Student: What surface does this minibinder cover on the DUF6968 domain-containing protein from Duganella?

The target sequence is MVAKLEYKKNMMKIDNPTVIATHDFIWYKNDGTTVPMQIMIGAPYRQDTDWACPCAIFGFEGRYADIMGISSIQALSLAISLVKERLRWMIETGEVLDLSQDGKHIGAEFIESLFGGR

The starting binder is SEEERIRELERAMKELAKEVRRLERRVERMAEAIASGEAEGEAAERRLRELEEELFEVSIELFDVKMERKHLVARVTLREAMRRRLGGQ

Co-folded model of the target and the binder:
């Protein structure tokens, strides 16, 4: 079923994006290993008549295809939203994240706070 | 067209959601069978891990399709709003 669905992400990933924001985490995998993880937002850039914004979760899925928007603001906002939602998804599905190896796990409330919510 | 792509993504979301639910039920049934002793041994545990891995992969795919649809809708919406202000009456 899944293999028969023909949808493809845009494969655009600009080389050496200008990094504008990052945040580090530690991911405690179920197999007992720990993985340094870093979210990254890059500077939006002009792509034809639209804009594109690099983003990544290194240690998890790595670089995503650059996020398209009609304006630089929209591209940036959508890229930030993708990274935020992916982190929330990790927490909601039971993945264990930490800021340091103190064993103080972070939850959805920390993710909201990190991205400027309550 | 963008509208056709949105409908394509919506169909993919529906199919992936059905697969997620199917896999969730299979994981639940296997976990219950192991807990109750109806299934036991390394083969049963391996089968549960295989189902859980498949569920994880399909769940990621569903999330990706949802995000692509959301982003495309956002672009169409803003393009329409700008067209009305710049090229409208």
């Amino acid at each position: 079923m899944v293999a028969k669905l023909e949808y493809k992400k845009n494969m655009m990933k600009i080389d050496n994006p200008t990094v504008i924001a990052t945040h580090d985490f530690i991911w405690y995998k179920n197999d007992g290993t720990t993985v340094p993880m870093q979210i990254m937002i890059g500077a939006p850039y002009r792509q034809d008549t639209d804009w594109a914004c690099p983003c990544a979760i290194f240690g998890f899925e790595g670089r995503y295809a650059d996020i398209m928007g009609i304006s630089s603001i929209q591209a940036l906002s959508l890229a930030i939203s993708l990274v935020k939602e992916r982190l929330r998804w990790m927490i909601e599905t039971g993945e264990v994240l930490d800021l340091s190896q103190d064993g103080k796990h972070i939850g959805a409330e920390f993710i909201e706070s990190l991205f400027g919510g309550r | 067209s963008e509208e056709e792509r949105i409908r394509e993504l919506e169909r993919a979301m529906k199919e992936l959601a059905k697969e997620v639910r199917r896999l969730e039920r299979r994981v639940e049934r296997m976990a219950e069978a192991i807990a109750s002793g109806e299934a036991e041994g390394e083969a049963a545990e391996r089968r549960l891990r295989e189902l859980e891995e498949e569920l994880f992969e399909v769940s990621i795919e569903l999330f990706d399709v949802k995000m692509e649809r959301k982003h495309l809708v956002a672009r169409v919406t803003l393009r329409e709003a700008m067209r009305r202000r710049l090229g409208g009456q």

Tutor: Its second helix lies along the target helix bearing Q74, L78, L82, E85, R86 and W89, and reaches target D50 and the stretch from I67 to I70. Both binder helices also meet the target's N-terminal segment, around V2, L5 and Y7. All structures and binding changes here are computed by a model, not measured.

Student: What happens with F to L at position 56 and E to K at position 68?

Tutor: This variant is predicted to bind worse. Binder F56 rests against target W89, which the smaller leucine only grazes, while position 68 remains at the fringe of target Y7. Binder F63 also loses W89. Either substitution could be responsible, and the starting sequence remains the working design.

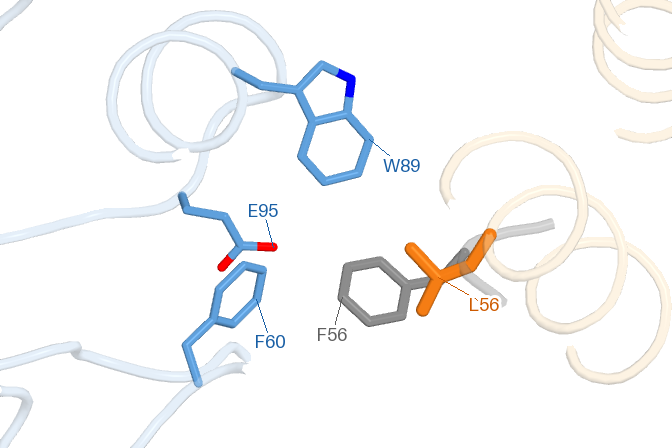
F to L at position 56 near target F60, W89 and E95, with the old side chain gray, the new one orange and target residues blue. Here and below, any dashes link polar atoms that lie close in one sampled model; some don't hold up in repeat predictions, and the text doesn't count them.

Student: And F to Y at position 63?

Tutor: Predicted affinity decreases, so phenylalanine stays. It lies across target E85, R86 and W89, whereas tyrosine keeps only R86, and binder I60 loses W89 too. The added hydroxyl may make the ring too long for this spot.

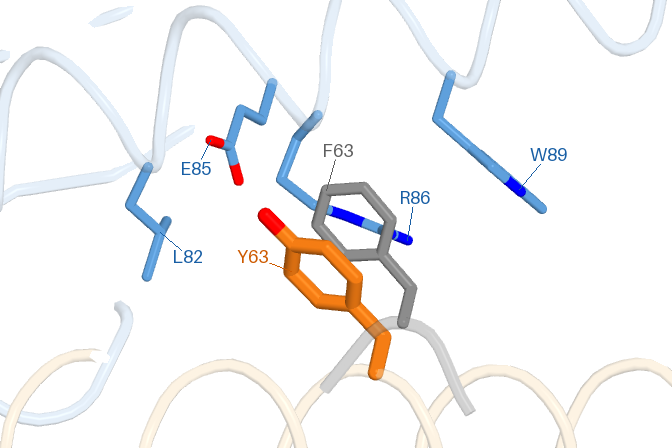
F to Y at position 63, with target L82, E85, R86 and W89.

Student: What about L to A at position 9 with F to L at position 56?

Tutor: The pair is predicted to be tolerated, with no gain to carry forward. Binder L9 only brushes target Y7, so alanine gives up little, and this time L56 holds against target W89. That casts suspicion on K68 in the earlier pair, without isolating it.

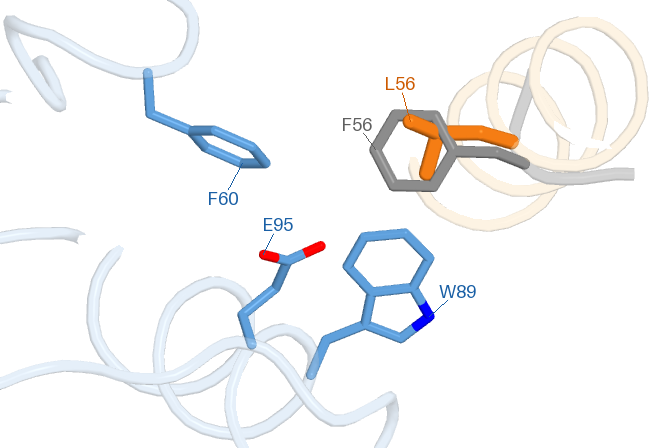
F to L at position 56, with target F60, W89 and E95.

Student: How does A to V at position 12 fare?

Tutor: Expected binding is about the same. Alanine skims target L5 and the larger valine settles against target Y7, but that contact brings no evident benefit. The working design is unchanged.

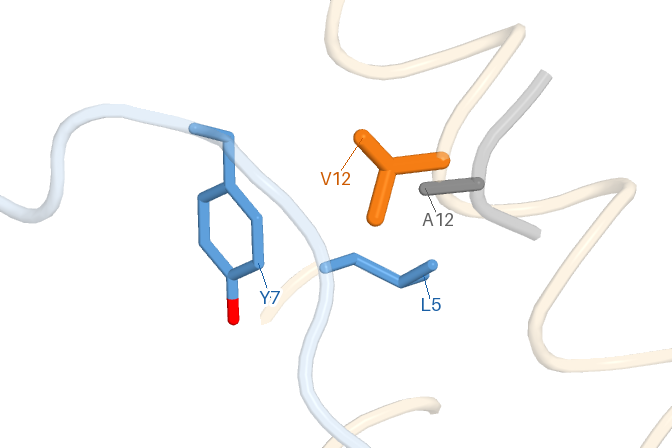
A to V at position 12, with target L5 and Y7.

Student: Suppose we combine R to A at position 5 with H to N at position 71?

Tutor: That variant is more likely to bind, by the model, and becomes the working design. Binder A5 still touches target Y7, without arginine's hydrogen bond to the target K8 backbone. Binder N71 keeps target L78 but lets go of I67 and L82. Meanwhile, binder E8 gains contact with target L5 and E6, including a hydrogen bond to the E6 backbone. Smaller side chains may let the helices settle differently, though neither substitution can be credited alone.

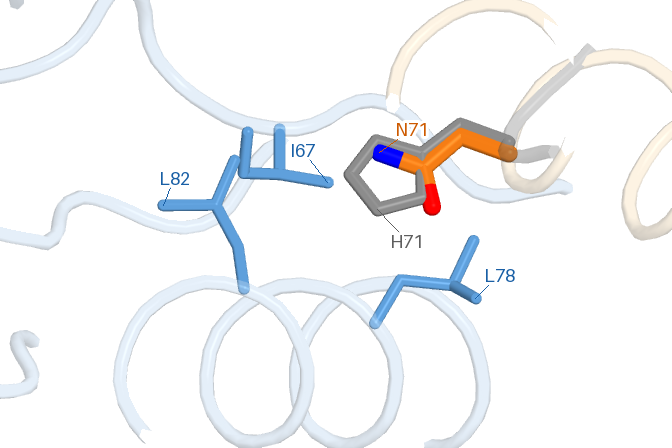
H to N at position 71, with target I67, L78 and L82.

Student: What about E to R at position 8 and R to L at position 75?

Tutor: The pair is predicted to be severely damaging and is dropped. In the working design, binder E8 hydrogen-bonds to the backbone of target E6 and Y7, and binder R75 lies along target M68, G69 and I70. With one charge reversed and the other removed, the model finds no reliable placement for the binder, so the blame cannot be divided.

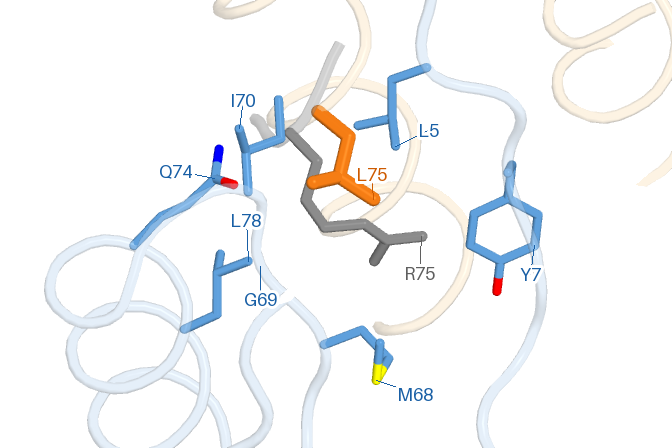
R to L at position 75, with target residues including M68, G69 and I70.

Student: And F to M at position 63 with E to D at position 68?

Tutor: Predicted affinity holds about level, so neither is adopted. Methionine retains target W89 but not E85 or R86, while binder S59 picks up W89. Binder D68 gives up glutamate's contact and hydrogen bond with target Y7 and forms a salt bridge with target K9. The gains and losses may offset each other.

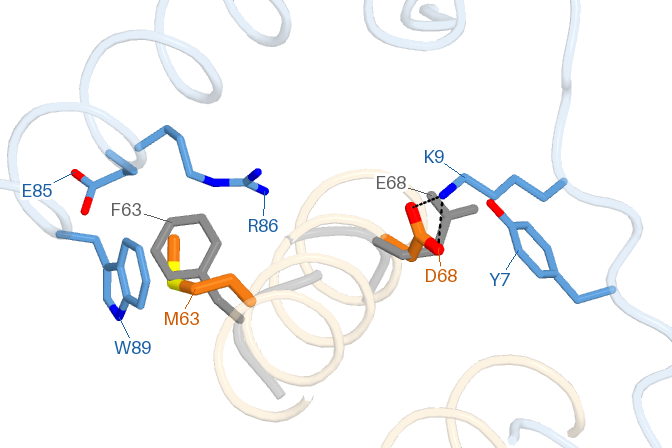
F to M at position 63 and E to D at position 68, with target Y7, K9, E85, R86 and W89.

Student: What comes of K to Q at position 70 and A to S at position 74?

Tutor: This is expected to be a weaker binder, and it is set aside. Binder K70 hydrogen-bonds to target S81, whereas the shorter glutamine finds no lasting partner. Serine, like alanine, touches target L78 and keeps a backbone hydrogen bond to target Q74. The lost S81 bond is a plausible cause, though a polar hydroxyl beside L78 could also cost something.

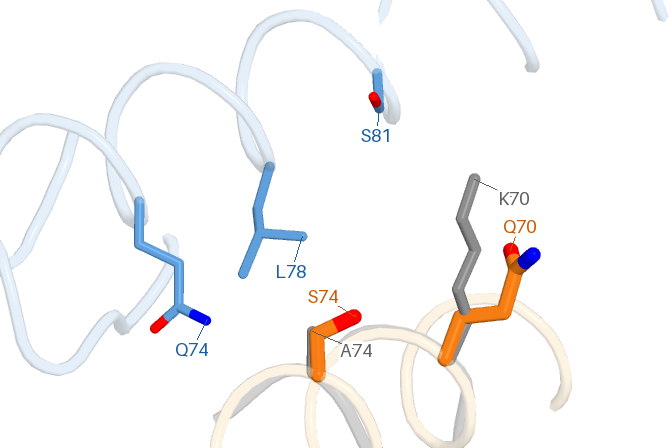
A to S at position 74 and K to Q at position 70, with target Q74, L78 and S81.

Student: What does E to D at position 68 do alone?

Tutor: It is predicted to be tolerated, and the working design stands. The shorter acid again trades target Y7 for a salt bridge with target K9. Either acid seems to suit this place beside a lysine.

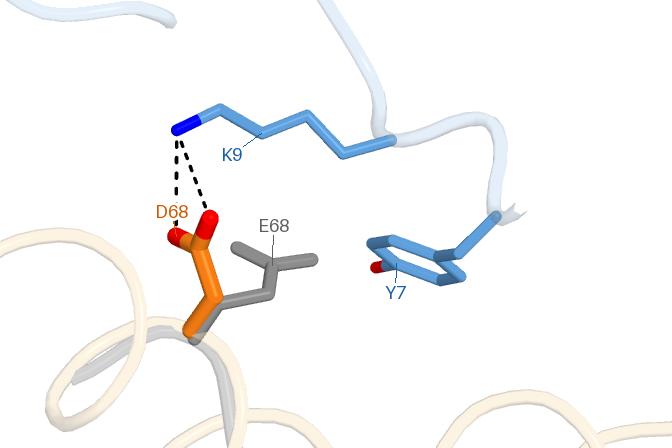
E to D at position 68, with target Y7 and K9.

Student: How about F to Q at position 63 with L to I at position 78?

Tutor: The variant is far less likely to bind, by the model, and is discarded. Binder F63 covers target E85, R86 and W89, and binder L78 sits against target I70 and Q74. Glutamine removes a ring and isoleucine branches closer to the backbone, so either might disturb the fit. No dependable complex emerges to show which.

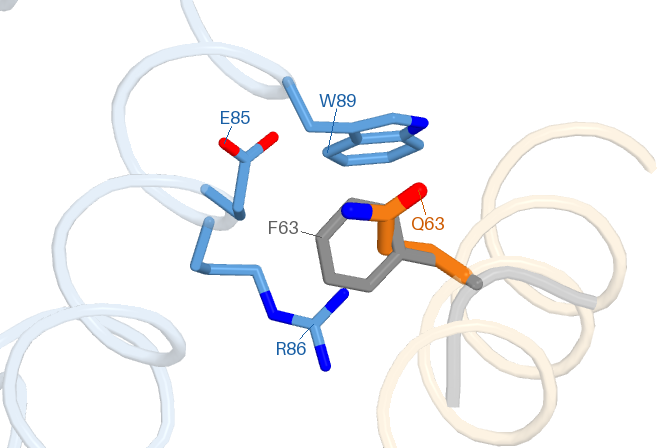
F to Q at position 63, with target E85, R86 and W89.

Student: And R to K at position 75?

Tutor: It is predicted to bind worse, so arginine stays. Lysine forms a salt bridge with target D50 and keeps I70, but loses M68 and G69. Positive charge alone appears insufficient, and arginine's reach and flat guanidinium group probably cover this stretch better.

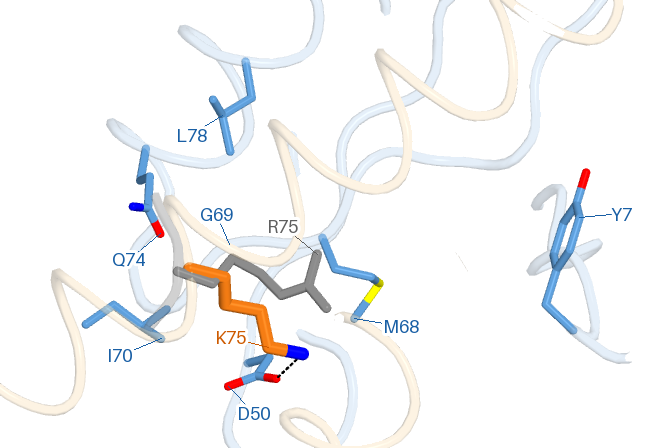
R to K at position 75, with target residues including D50, M68, G69 and I70.

Student: What about F to L at position 63 with R to E at position 79?

Tutor: Predicted affinity decreases, and neither is kept. Leucine holds target W89 but loses E85 and R86. Binder E79 still touches target I70, but puts a negative charge where arginine pairs with target D50. Both changes could contribute, and binder A74 also loses target L78.

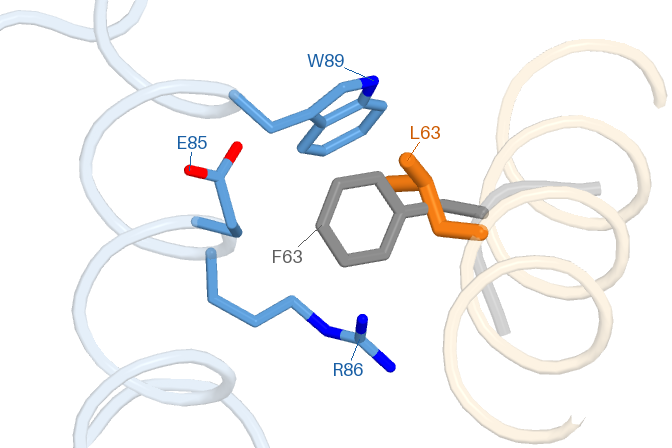
F to L at position 63, with target E85, R86 and W89.

Student: And F to I at position 63?

Tutor: The model expects roughly unchanged binding, so the working design stays as it is. Isoleucine loses target E85 but keeps R86 and W89, and binder S59 gains W89. An aromatic ring is apparently not essential here.

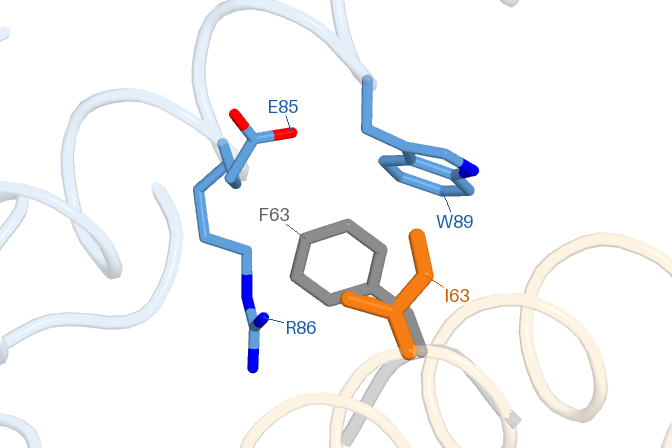
F to I at position 63, with target E85, R86 and W89.

Student: What about F to H at position 63?

Tutor: This substitution is predicted to be advantageous and joins the working design. Histidine keeps phenylalanine's contacts with target E85, R86 and W89 and adds a hydrogen bond to R86. Binder I60 also gains R86, although binder R79 loses its salt bridge with target D50. A compact, polar ring plausibly suits a patch where charged side chains adjoin a tryptophan.

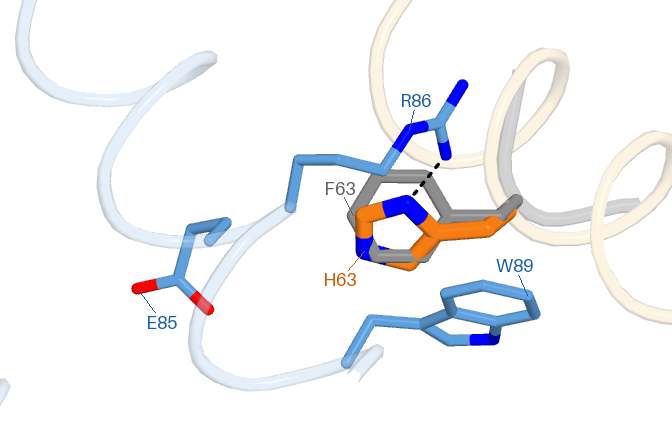
F to H at position 63, with target E85, R86 and W89.

Student: What happens with I to L at position 60 and L to N at position 72?

Tutor: The result is expected to be a stronger binder, and both are carried forward. Binder L60 keeps target R86 and W89 while exchanging target F60 for E61. Binder N72 gives up leucine's contact with target Y7. Elsewhere, binder D64 pairs with target K9 and no longer crowds the like-charged target E61. Binder R75 hydrogen-bonds to the target M68 backbone, and binder R79 regains target D50. The benefit may lie in these polar contacts, but neither substitution is isolated.

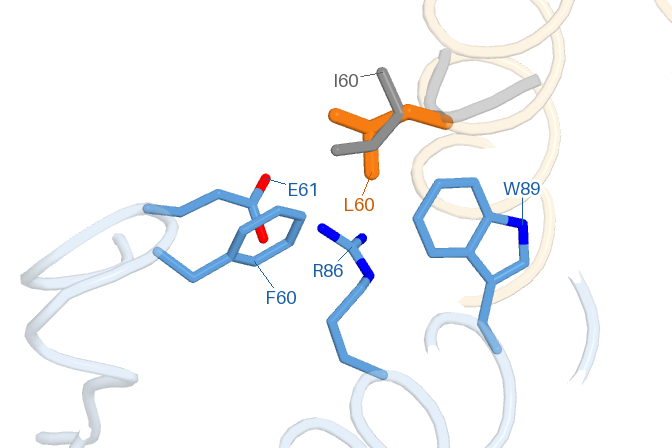
I to L at position 60, with target F60, E61, R86 and W89.

Student: And A to P at position 5 with M to F at position 67?

Tutor: Predicted affinity decreases sharply, and the pair is rejected. Proline loses alanine's contact with target Y7 and may distort the binder's first helix. Binder F67 keeps target L82 but shifts from E85 to S81, perhaps because a rigid ring cannot adapt as methionine does. Binder E61 gains bonds to target Y7 and K9, evidently too little to compensate.

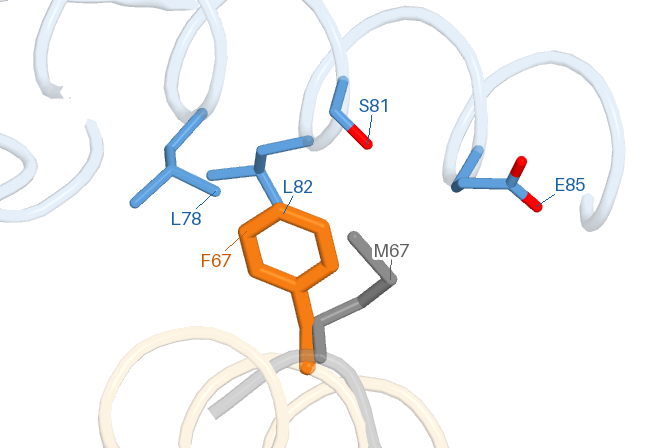
M to F at position 67, with target L78, S81, L82 and E85.

Student: What about E to Y at position 61 with E to K at position 68?

Tutor: This variant is predicted to bind much worse and is not kept. Binder E61 touches target V2 and hydrogen-bonds to the A3 backbone, while binder E68 touches target K9 and hydrogen-bonds to Y7. Neither replacement keeps a stable contact, and binder D64 loses its salt bridge with target K9. A lysine at 68 may repel K9, which would fit both variants containing it, though it never appears alone.

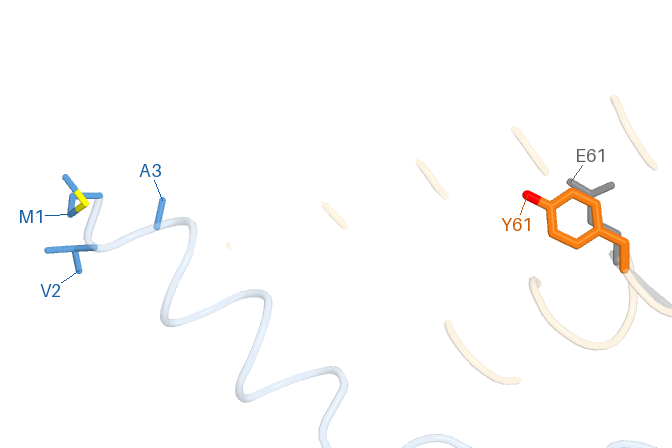
E to Y at position 61, with target M1, V2 and A3.

Student: Which design is best overall?

Tutor: The working design carrying A5, L60, H63, N71 and N72. It is predicted to bind far better than the start, with a confidently modelled interface.

Its sequence is SEEEAIRELERAMKELAKEVRRLERRVERMAEAIASGEAEGEAAERRLRELEEELFEVSLELHDVKMERKNNVARVTLREAMRRRLGGQ

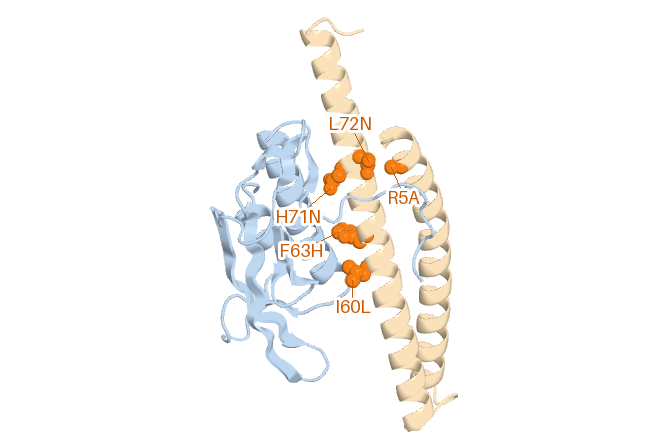
The whole final complex, with the target pale blue, the binder pale orange and side chains that differ from the start as orange spheres.

Student: So what does this target want from a binder?

Tutor: Around target R86 and W89, the predictions favor hydrophobic side chains at binder positions 56 and 60, with histidine at 63 to combine packing and hydrogen bonding. Phenylalanine and isoleucine are workable at 63, but tyrosine is disfavored. Along the rest of that target helix, the favored design has flexible M67, hydrogen-bonding K70, compact N71 and A74, and hydrophobic L78.

The target's N-terminal segment appears to want acids at binder positions 8, 61, 64 and 68, which bond to its backbone, Y7 and K9. Near target D50 and M68 to I70, the predictions favor arginine at binder positions 75 and 79, and even lysine falls short at 75.

On the evidence of paired substitutions only, they also argue against reversing charges at 8, 68 or 79, and against proline at 5, tyrosine at 61 or phenylalanine at 67.